The target is an AAA+ ATPase domain-containing protein, and the sequence used here may be just one domain of it. The site is a mostly helical surface, bordered by a strand and nearby loops.

Target sequence: MDERRIRELLTLSFIDRKENILFLGPPGIGKTHLAISIRMEAIAKGYKTYFITAHDLVNQLRRADQEGKLEKKLRVFVKPTVLIIDEMGYLKLDPNSAHYLFQVIARRYEHSPIILTSNKSFGEWGEIVGDSVLATAMLDRLLHHSIIFNLKGESYRLREKRLQQEKQKDQ

The starting design, an 85-residue minibinder: MGEELFLKVAKARGYTEEEREKLLKGFRKLKKAVDAGEFDFDFDLDDEEFAITAYLALRLMLRDGLSSEEVKERFKYYAEIFEDR

Predicted complex (target, then binder):
Amino acid sequence: MDERRIRELLTLSFIDRKENILFLGPPGIGKTHLAISIRMEAIAKGYKTYFITAHDLVNQLRRADQEGKLEKKLRVFVKPTVLIIDEMGYLKLDPNSAHYLFQVIARRYEHSPIILTSNKSFGEWGEIVGDSVLATAMLDRLLHHSIIFNLKGESYRLREKRLQQEKQKDQ
Amino acid sequence: MGEELFLKVAKARGYTEEEREKLLKGFRKLKKAVDAGEFDFDFDLDDEEFAITAYLALRLMLRDGLSSEEVKERFKYYAEIFEDR
């Protein structure tokens, strides 16, 4: 875990830089706790925030669209200075509704940061979304101005390779 | 199959035919590099994962002016994040 980079997040400098924060890694590794910690610091500094799961976001927008209130509901997710989207990839999204998530991402792109947690690799997003073109369009925006934390994404073998390389340099 | 997805994504993003040809050349170059073992991955990318990862790296050549080597570095970074869990 990049402790220095995580401490930098608590300065909230990513807000002024309009950078997205992505916490990736296996379930139960603390991704959501980190996102909530940043949210609490943002609230303490007076920033408007909103916390929601990816699945619930899509469902709320789908329901609002059925009632002719899509634009009003989109503003709920676009107006907050920081939007936390939790658990991307925990549940598959309805393919006919996944575009609602893209609409939020696209409207916030280069304006207001998203903090996103996911237990799925970027390559798996096509399955989660049900549309590989749409998934790639989401990632295109999310990743362009982003800080990525791959928590425990480093395998034991990669760690051993790095340690071996450090030994060779010392000789 | 992965090439079809890559082109669909590029077309949907609004790249011109000339830009898509440039991206496609880069896609094929990256595919050759992966097949030749240039990246030393300890995992496999299926065709869809390769296409998405390649697009995300190659688009930066056009949008941010990255060099061919910088694109390869970004591709490696995204690929490693995609797979190592």
């Amino acid at each position: 875990m990049d402790e220095r980079r995580i401490r930098e997040l608590l300065t909230l400098s990513f807000i002024d830089r309009k950078e997205n924060i992505l916490f990736l890694g296996p379930p139960g590794i603390g991704k959501t706790h980190l996102a909530i910690s940043i949210r609490m610091e943002a609230i303490a500094k007076g920033y408007k925030t909103y916390f929601i799961t990816a699945h619930d976001l899509v469902n709320q927008l789908r329901r609002a669209d059925q009632e002719g209130k899509l634009e009003k509901k989109l503003r709920v997710f676009v107006k907050p200075t920081v939007l936390i989207i939790d658990e991307m990839g925990y549940l598959k999204l309805d393919p006919n509704s996944a575009h609602y998530l893209f609409q939020v991402i696209a409207r916030r792109y280069e304006h207001s940061p998203i903090i996103l947690t996911s237990n799925k690799s970027f390559g798996e997003w096509g399955e989660i979304v049900g549309d590989s073109v749409l998934a790639t369009a989401m990632l295109d925006r999310l990743l362009h101005h982003s800080i990525i934390f791959n928590l425990k994404g480093e395998s034991y073998r990669l760690r051993e390779k790095r340690l071996q390389q450090e030994k060779q340099k010392d000789q | 199959m992965g090439e079809e997805l890559f082109l669909k994504v590029a077309k949907a993003r609004g790249y011109t035919e000339e830009e898509r040809e440039k991206l496609l050349k880069g896609f094929r170059k990256l595919k050759k590099a992966v097949d030749a073992g240039e990246f030393d991955f300890d995992f496999d990318l299926d065709d869809e994962e390769f296409a998405i990862t390649a697009y995300l790296a190659l688009r930066l050549m056009l949008r941010d002016g990255l060099s061919s080597e910088e694109v390869k570095e970004r591709f490696k970074y995204y690929a490693e994040i995609f797979e190592d869990r």

The target's S132, V133, T136, L139, D140, L143 and H144 form a helical stretch, met mainly by the binder's first and third helices. The binder's fourth helix reaches the target's F122 and I148. Every structure and binding effect described here is computed, not measured.

The first candidate changes I to T at position 52, in the binder's third helix, and is a better predicted binder than the start. Isoleucine only grazes the target's T136 and L139, whereas threonine sits against T136 and hydrogen bonds to it. A small polar side chain seems to suit this hydroxyl-bearing neighbour, and the mutation is kept.

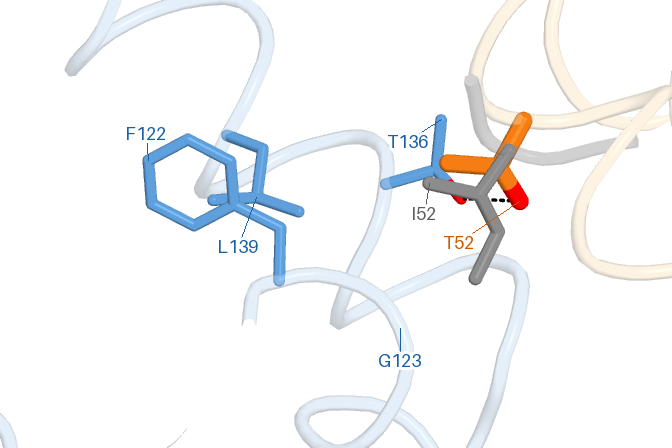
I to T at position 52 near the target's T136 and L139, with the old side chain gray, the new one orange and target residues blue. Only one of the repeated predictions is pictured each time, with dashes for its possible hydrogen bonds; only those that persist from model to model count as bonds in the text.

Next come A to L at position 12 and D to Y at position 84, which give a poorer predicted binder than the best design so far. Position 12, in the first helix, stays at the fringe of the target's V133. In the binder's tail, D84 has a hydrogen bond to the target's N150 and a salt bridge with K152; tyrosine instead leans on K120 and S121. Losing those polar links may be the cost, though either mutation could be responsible. Both are dropped.

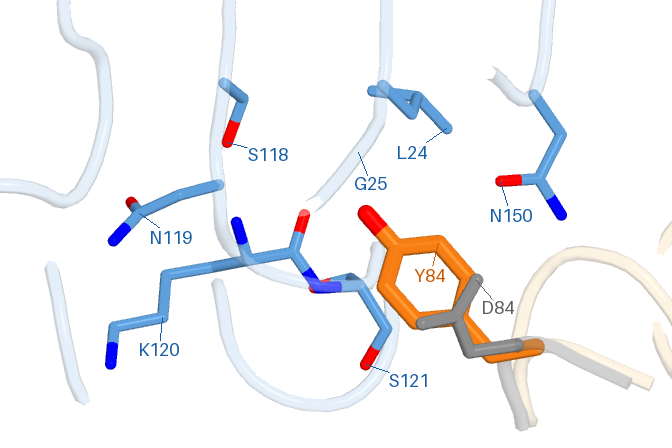
D to Y at position 84, with the target's K120, S121 and N150.

Pairing V to I at position 9 with E to D at position 48 yields a better predicted binder. Isoleucine, in the first helix, rests on the target's V133 and T136 as valine does, and its extra carbon may fill the space better. The shorter aspartate, in the third helix, loses a hydrogen bond to the target's S132, and the binder's T52 loses its bond to T136. Both mutations carry forward, their separate effects unresolved.

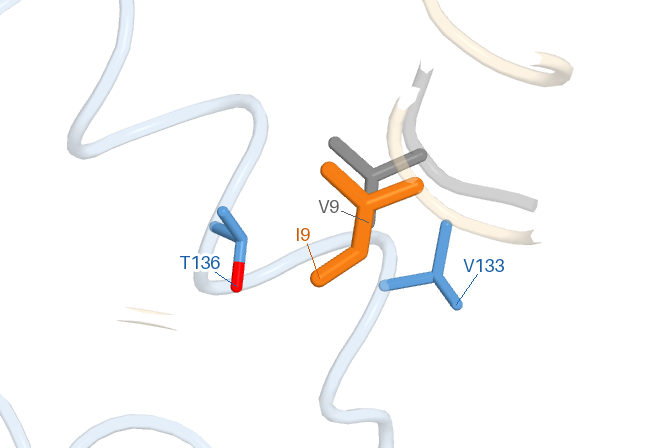
V to I at position 9, beside the target's V133 and T136.

With F to Q at position 82, in the fourth helix, the design is a much poorer predicted binder. Phenylalanine lies against the target's F122 and G123, with a backbone hydrogen bond to S121. Glutamine still reaches S121 and F122 and bonds to the F122 backbone, but that apparently cannot replace a broad, nonpolar ring. F82 stays.

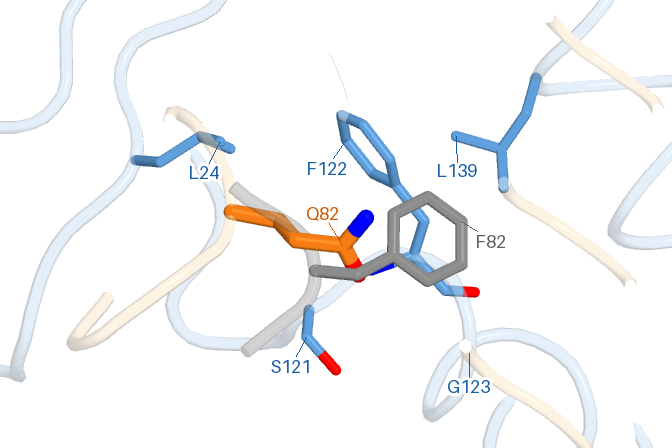
F to Q at position 82, with the target's S121, F122, G123 and L139.

A candidate with E to N at position 49 and I to L at position 81 is a better predicted binder, and becomes the best design so far. In the third helix, E49 has no stable partner on the target, and asparagine just brushes G123. In the fourth, leucine keeps isoleucine's contacts with the target's F122 and I148 and adds N150, to which the binder's D84 gains a hydrogen bond. Leucine's shape may fit the strand better, but removing a negative charge could also matter.

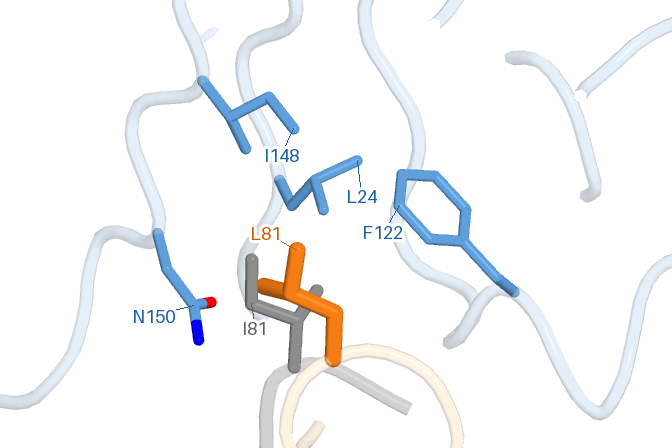
I to L at position 81, among the target's F122, I148 and N150.

Changing Y to F at position 55, in the third helix, makes a far poorer predicted binder. Tyrosine lies across the target's T136 and D140 and hydrogen bonds to D140. With phenylalanine, the binder cannot be placed reliably on the target. Only a hydroxyl has been removed, which suggests that this bond is an anchor. Y55 is retained.

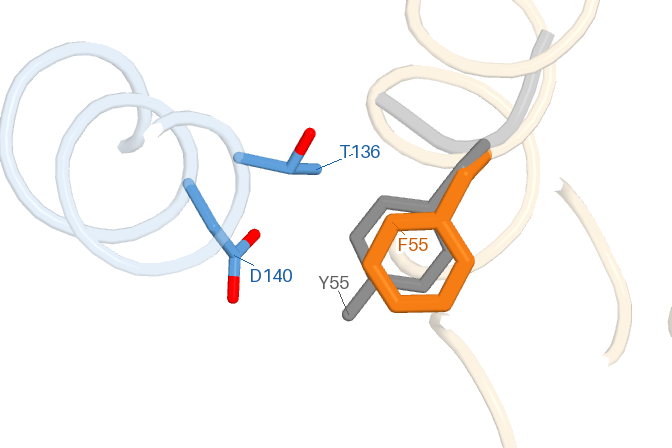
Y to F at position 55, with the target's T136 and D140.

D to E at position 48 restores the original residue, and the result is a better predicted binder. Aspartate makes no lasting contact, while glutamate, one carbon longer, again hydrogen bonds to the target's S132. The mutation is kept. It also suggests that the earlier paired gain came from the binder's I9.

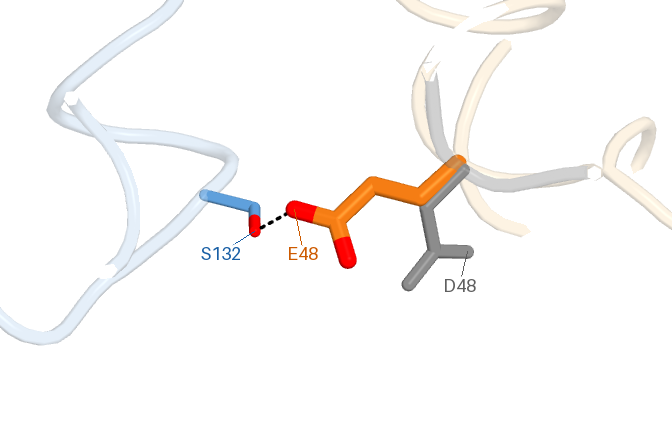
D to E at position 48, beside the target's S132.

Y to R at position 77, in the fourth helix, produces a poorer predicted binder. Tyrosine rests on the target's I148, which arginine hardly reaches. A flexible, charged side chain is probably a worse cover for this hydrophobic spot, and the tyrosine stays.

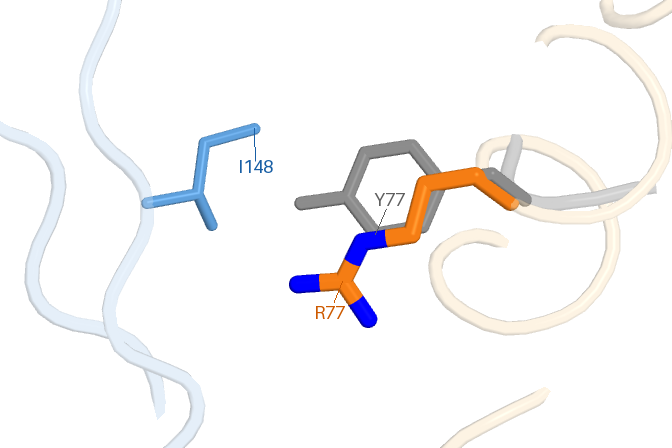
Y to R at position 77, beside the target's I148.

After A to S at position 12, the candidate is a much poorer predicted binder and is set aside. Both residues only skim the target's V133, so the local contacts do not explain the drop. Elsewhere, the binder's L56 and D64 lose their packing against T136 and H144, respectively. Serine favors helices less than alanine and might unsettle the binder's fold.

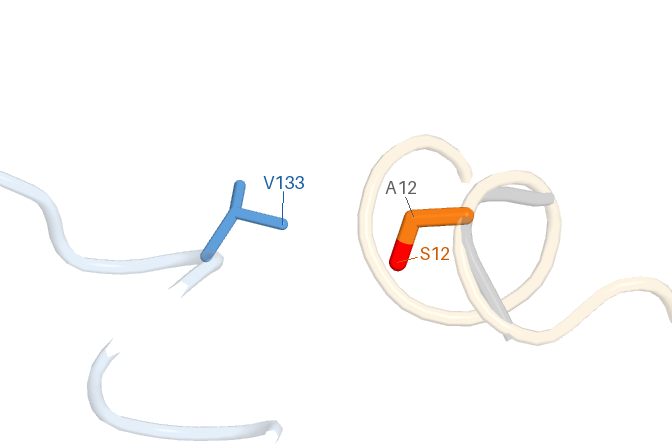
A to S at position 12 near the target's V133, with the old binder laid onto the new pose.

Swapping D to H at position 64, in the third helix, gives a far poorer predicted binder. Aspartate both nestles against the target's H144 and hydrogen bonds to it. Histidine keeps only the bond, and the binder's L56 slips off T136. A compact acid appears to be the better partner for H144, and D64 remains.

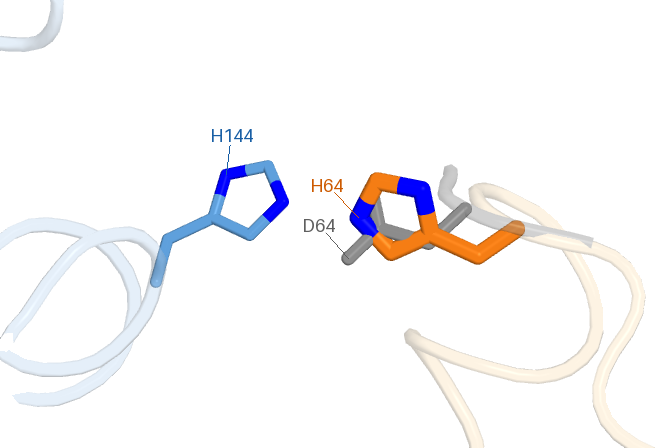
D to H at position 64, facing the target's H144.

Two first-helix mutations, L to V at position 5 and R to H at position 13, together make a much poorer predicted binder. Beforehand, L5 has only a glancing contact with the target's V133, while R13 forms a salt bridge with D140 and lies against R141 despite their like charges. Afterwards, no trustworthy pose emerges. Loss of the salt bridge is a plausible cause, but the mutations are not tested separately. Neither is kept.

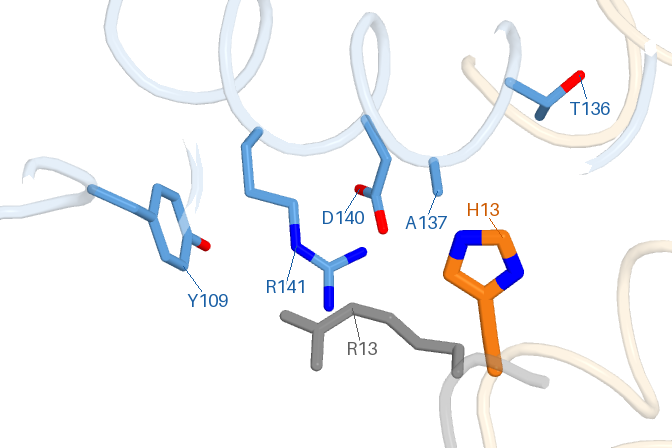
R to H at position 13, with the target's T136, D140 and R141.

The candidate with I to L at position 9 is a far poorer predicted binder than the best design so far. Leucine still meets the target's V133 and T136, but the binder's R13 loses its hold on D140 and R141, and E48 its bond to S132. New contacts from the binder's L60 to H144 and R63 to E110 do not compensate. The different branching may shift how the binder sits, and I9 stays.

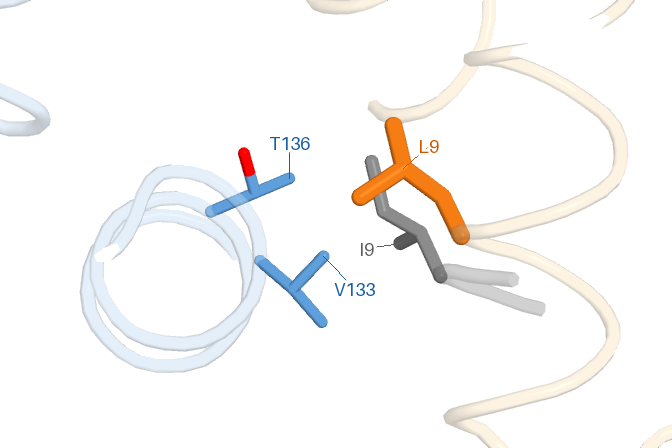
I to L at position 9, beside the target's V133 and T136.

Reversing a third-helix charge, R to E at position 63, leaves a poorer predicted binder. Arginine lies against the target's H144, which glutamate scarcely meets. The binder's L60 picks up H144, but R59 loses its bond to the D140 backbone, and F82 loses its G123 backbone bond and L139 contact. The disturbance seems to spread across the interface, and the mutation is discarded.

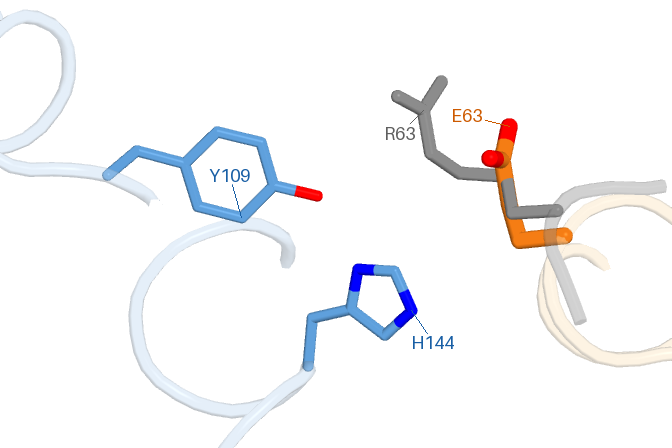
R to E at position 63, with the target's Y109 and H144.

Combining E to D at position 48 with R to Q at position 59 gives a much poorer predicted binder. Aspartate again gives up the target's S132. R59, in the third helix, holds the target's D140 through both a salt bridge and a bond to its backbone, whereas neutral glutamine makes only faint contact. The binder's Y55, R63 and F82 also lose contacts. The position 48 swap alone made a smaller difference, so losing arginine probably adds to the damage. Both mutations are dropped.

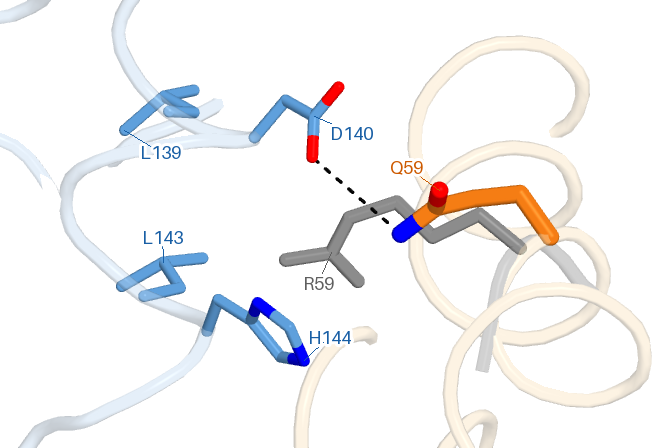
R to Q at position 59, with the target's L139, D140, L143 and H144.

With K to L at position 8 and R to H at position 63, the design is a poorer predicted binder. In the first helix, lysine's long chain rests on the target's V133, which leucine only grazes. Histidine preserves arginine's contact with the target's H144. Shorter reach or the loss of positive charge could be at work, and neither mutation can be singled out or is kept.

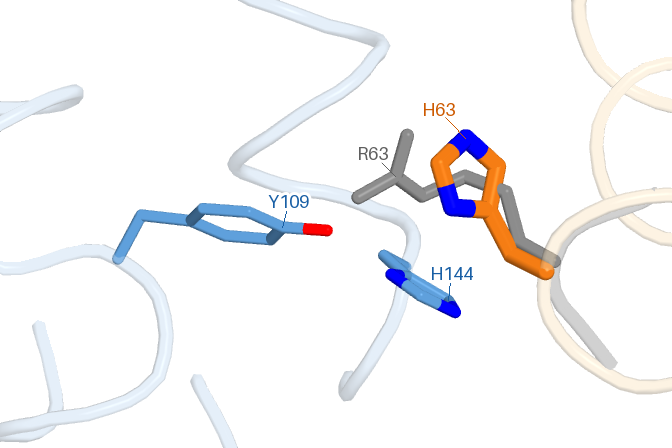
R to H at position 63, with the target's Y109 and H144.

The best design overall is the one obtained by restoring E48, a far better predicted binder than the start, with a confidently modelled interface. It carries V to I at position 9, E to N at position 49, I to T at position 52 and I to L at position 81.

Final sequence: MGEELFLKIAKARGYTEEEREKLLKGFRKLKKAVDAGEFDFDFDLDDENFATTAYLALRLMLRDGLSSEEVKERFKYYAELFEDR

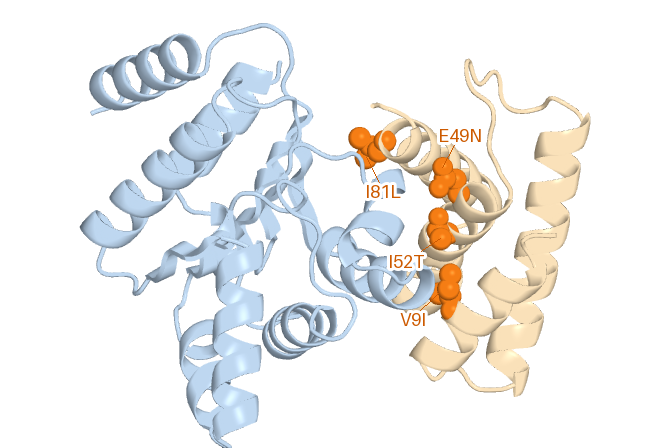
The final complex, with the target pale blue, the binder pale orange and the side chains that differ from the start as orange spheres.

The predictions favor a binder that surrounds the target's D140 with hydrogen bond donors and positive charge: tyrosine at position 55, with arginines at 13 and 59. Along the same stretch, they favor glutamate at 48 to reach S132, isoleucine at 9 over V133 and T136, a small polar threonine at 52 beside T136, and arginine at 63 with aspartate at 64 against H144.

Around the target's F122 and I148, the preference is for aromatic or hydrophobic side chains, supplied by the binder's Y77, L81 and F82, with D84 pairing with the target's K152 at the edge. The changes to avoid, by these predictions, are stripping D140 of its partners, trading those rings for flexible polar side chains, and putting an acid at 63 or histidine at 64. Even mild-looking swaps in the first helix, leucine at 9 or serine at 12, carry a large predicted cost.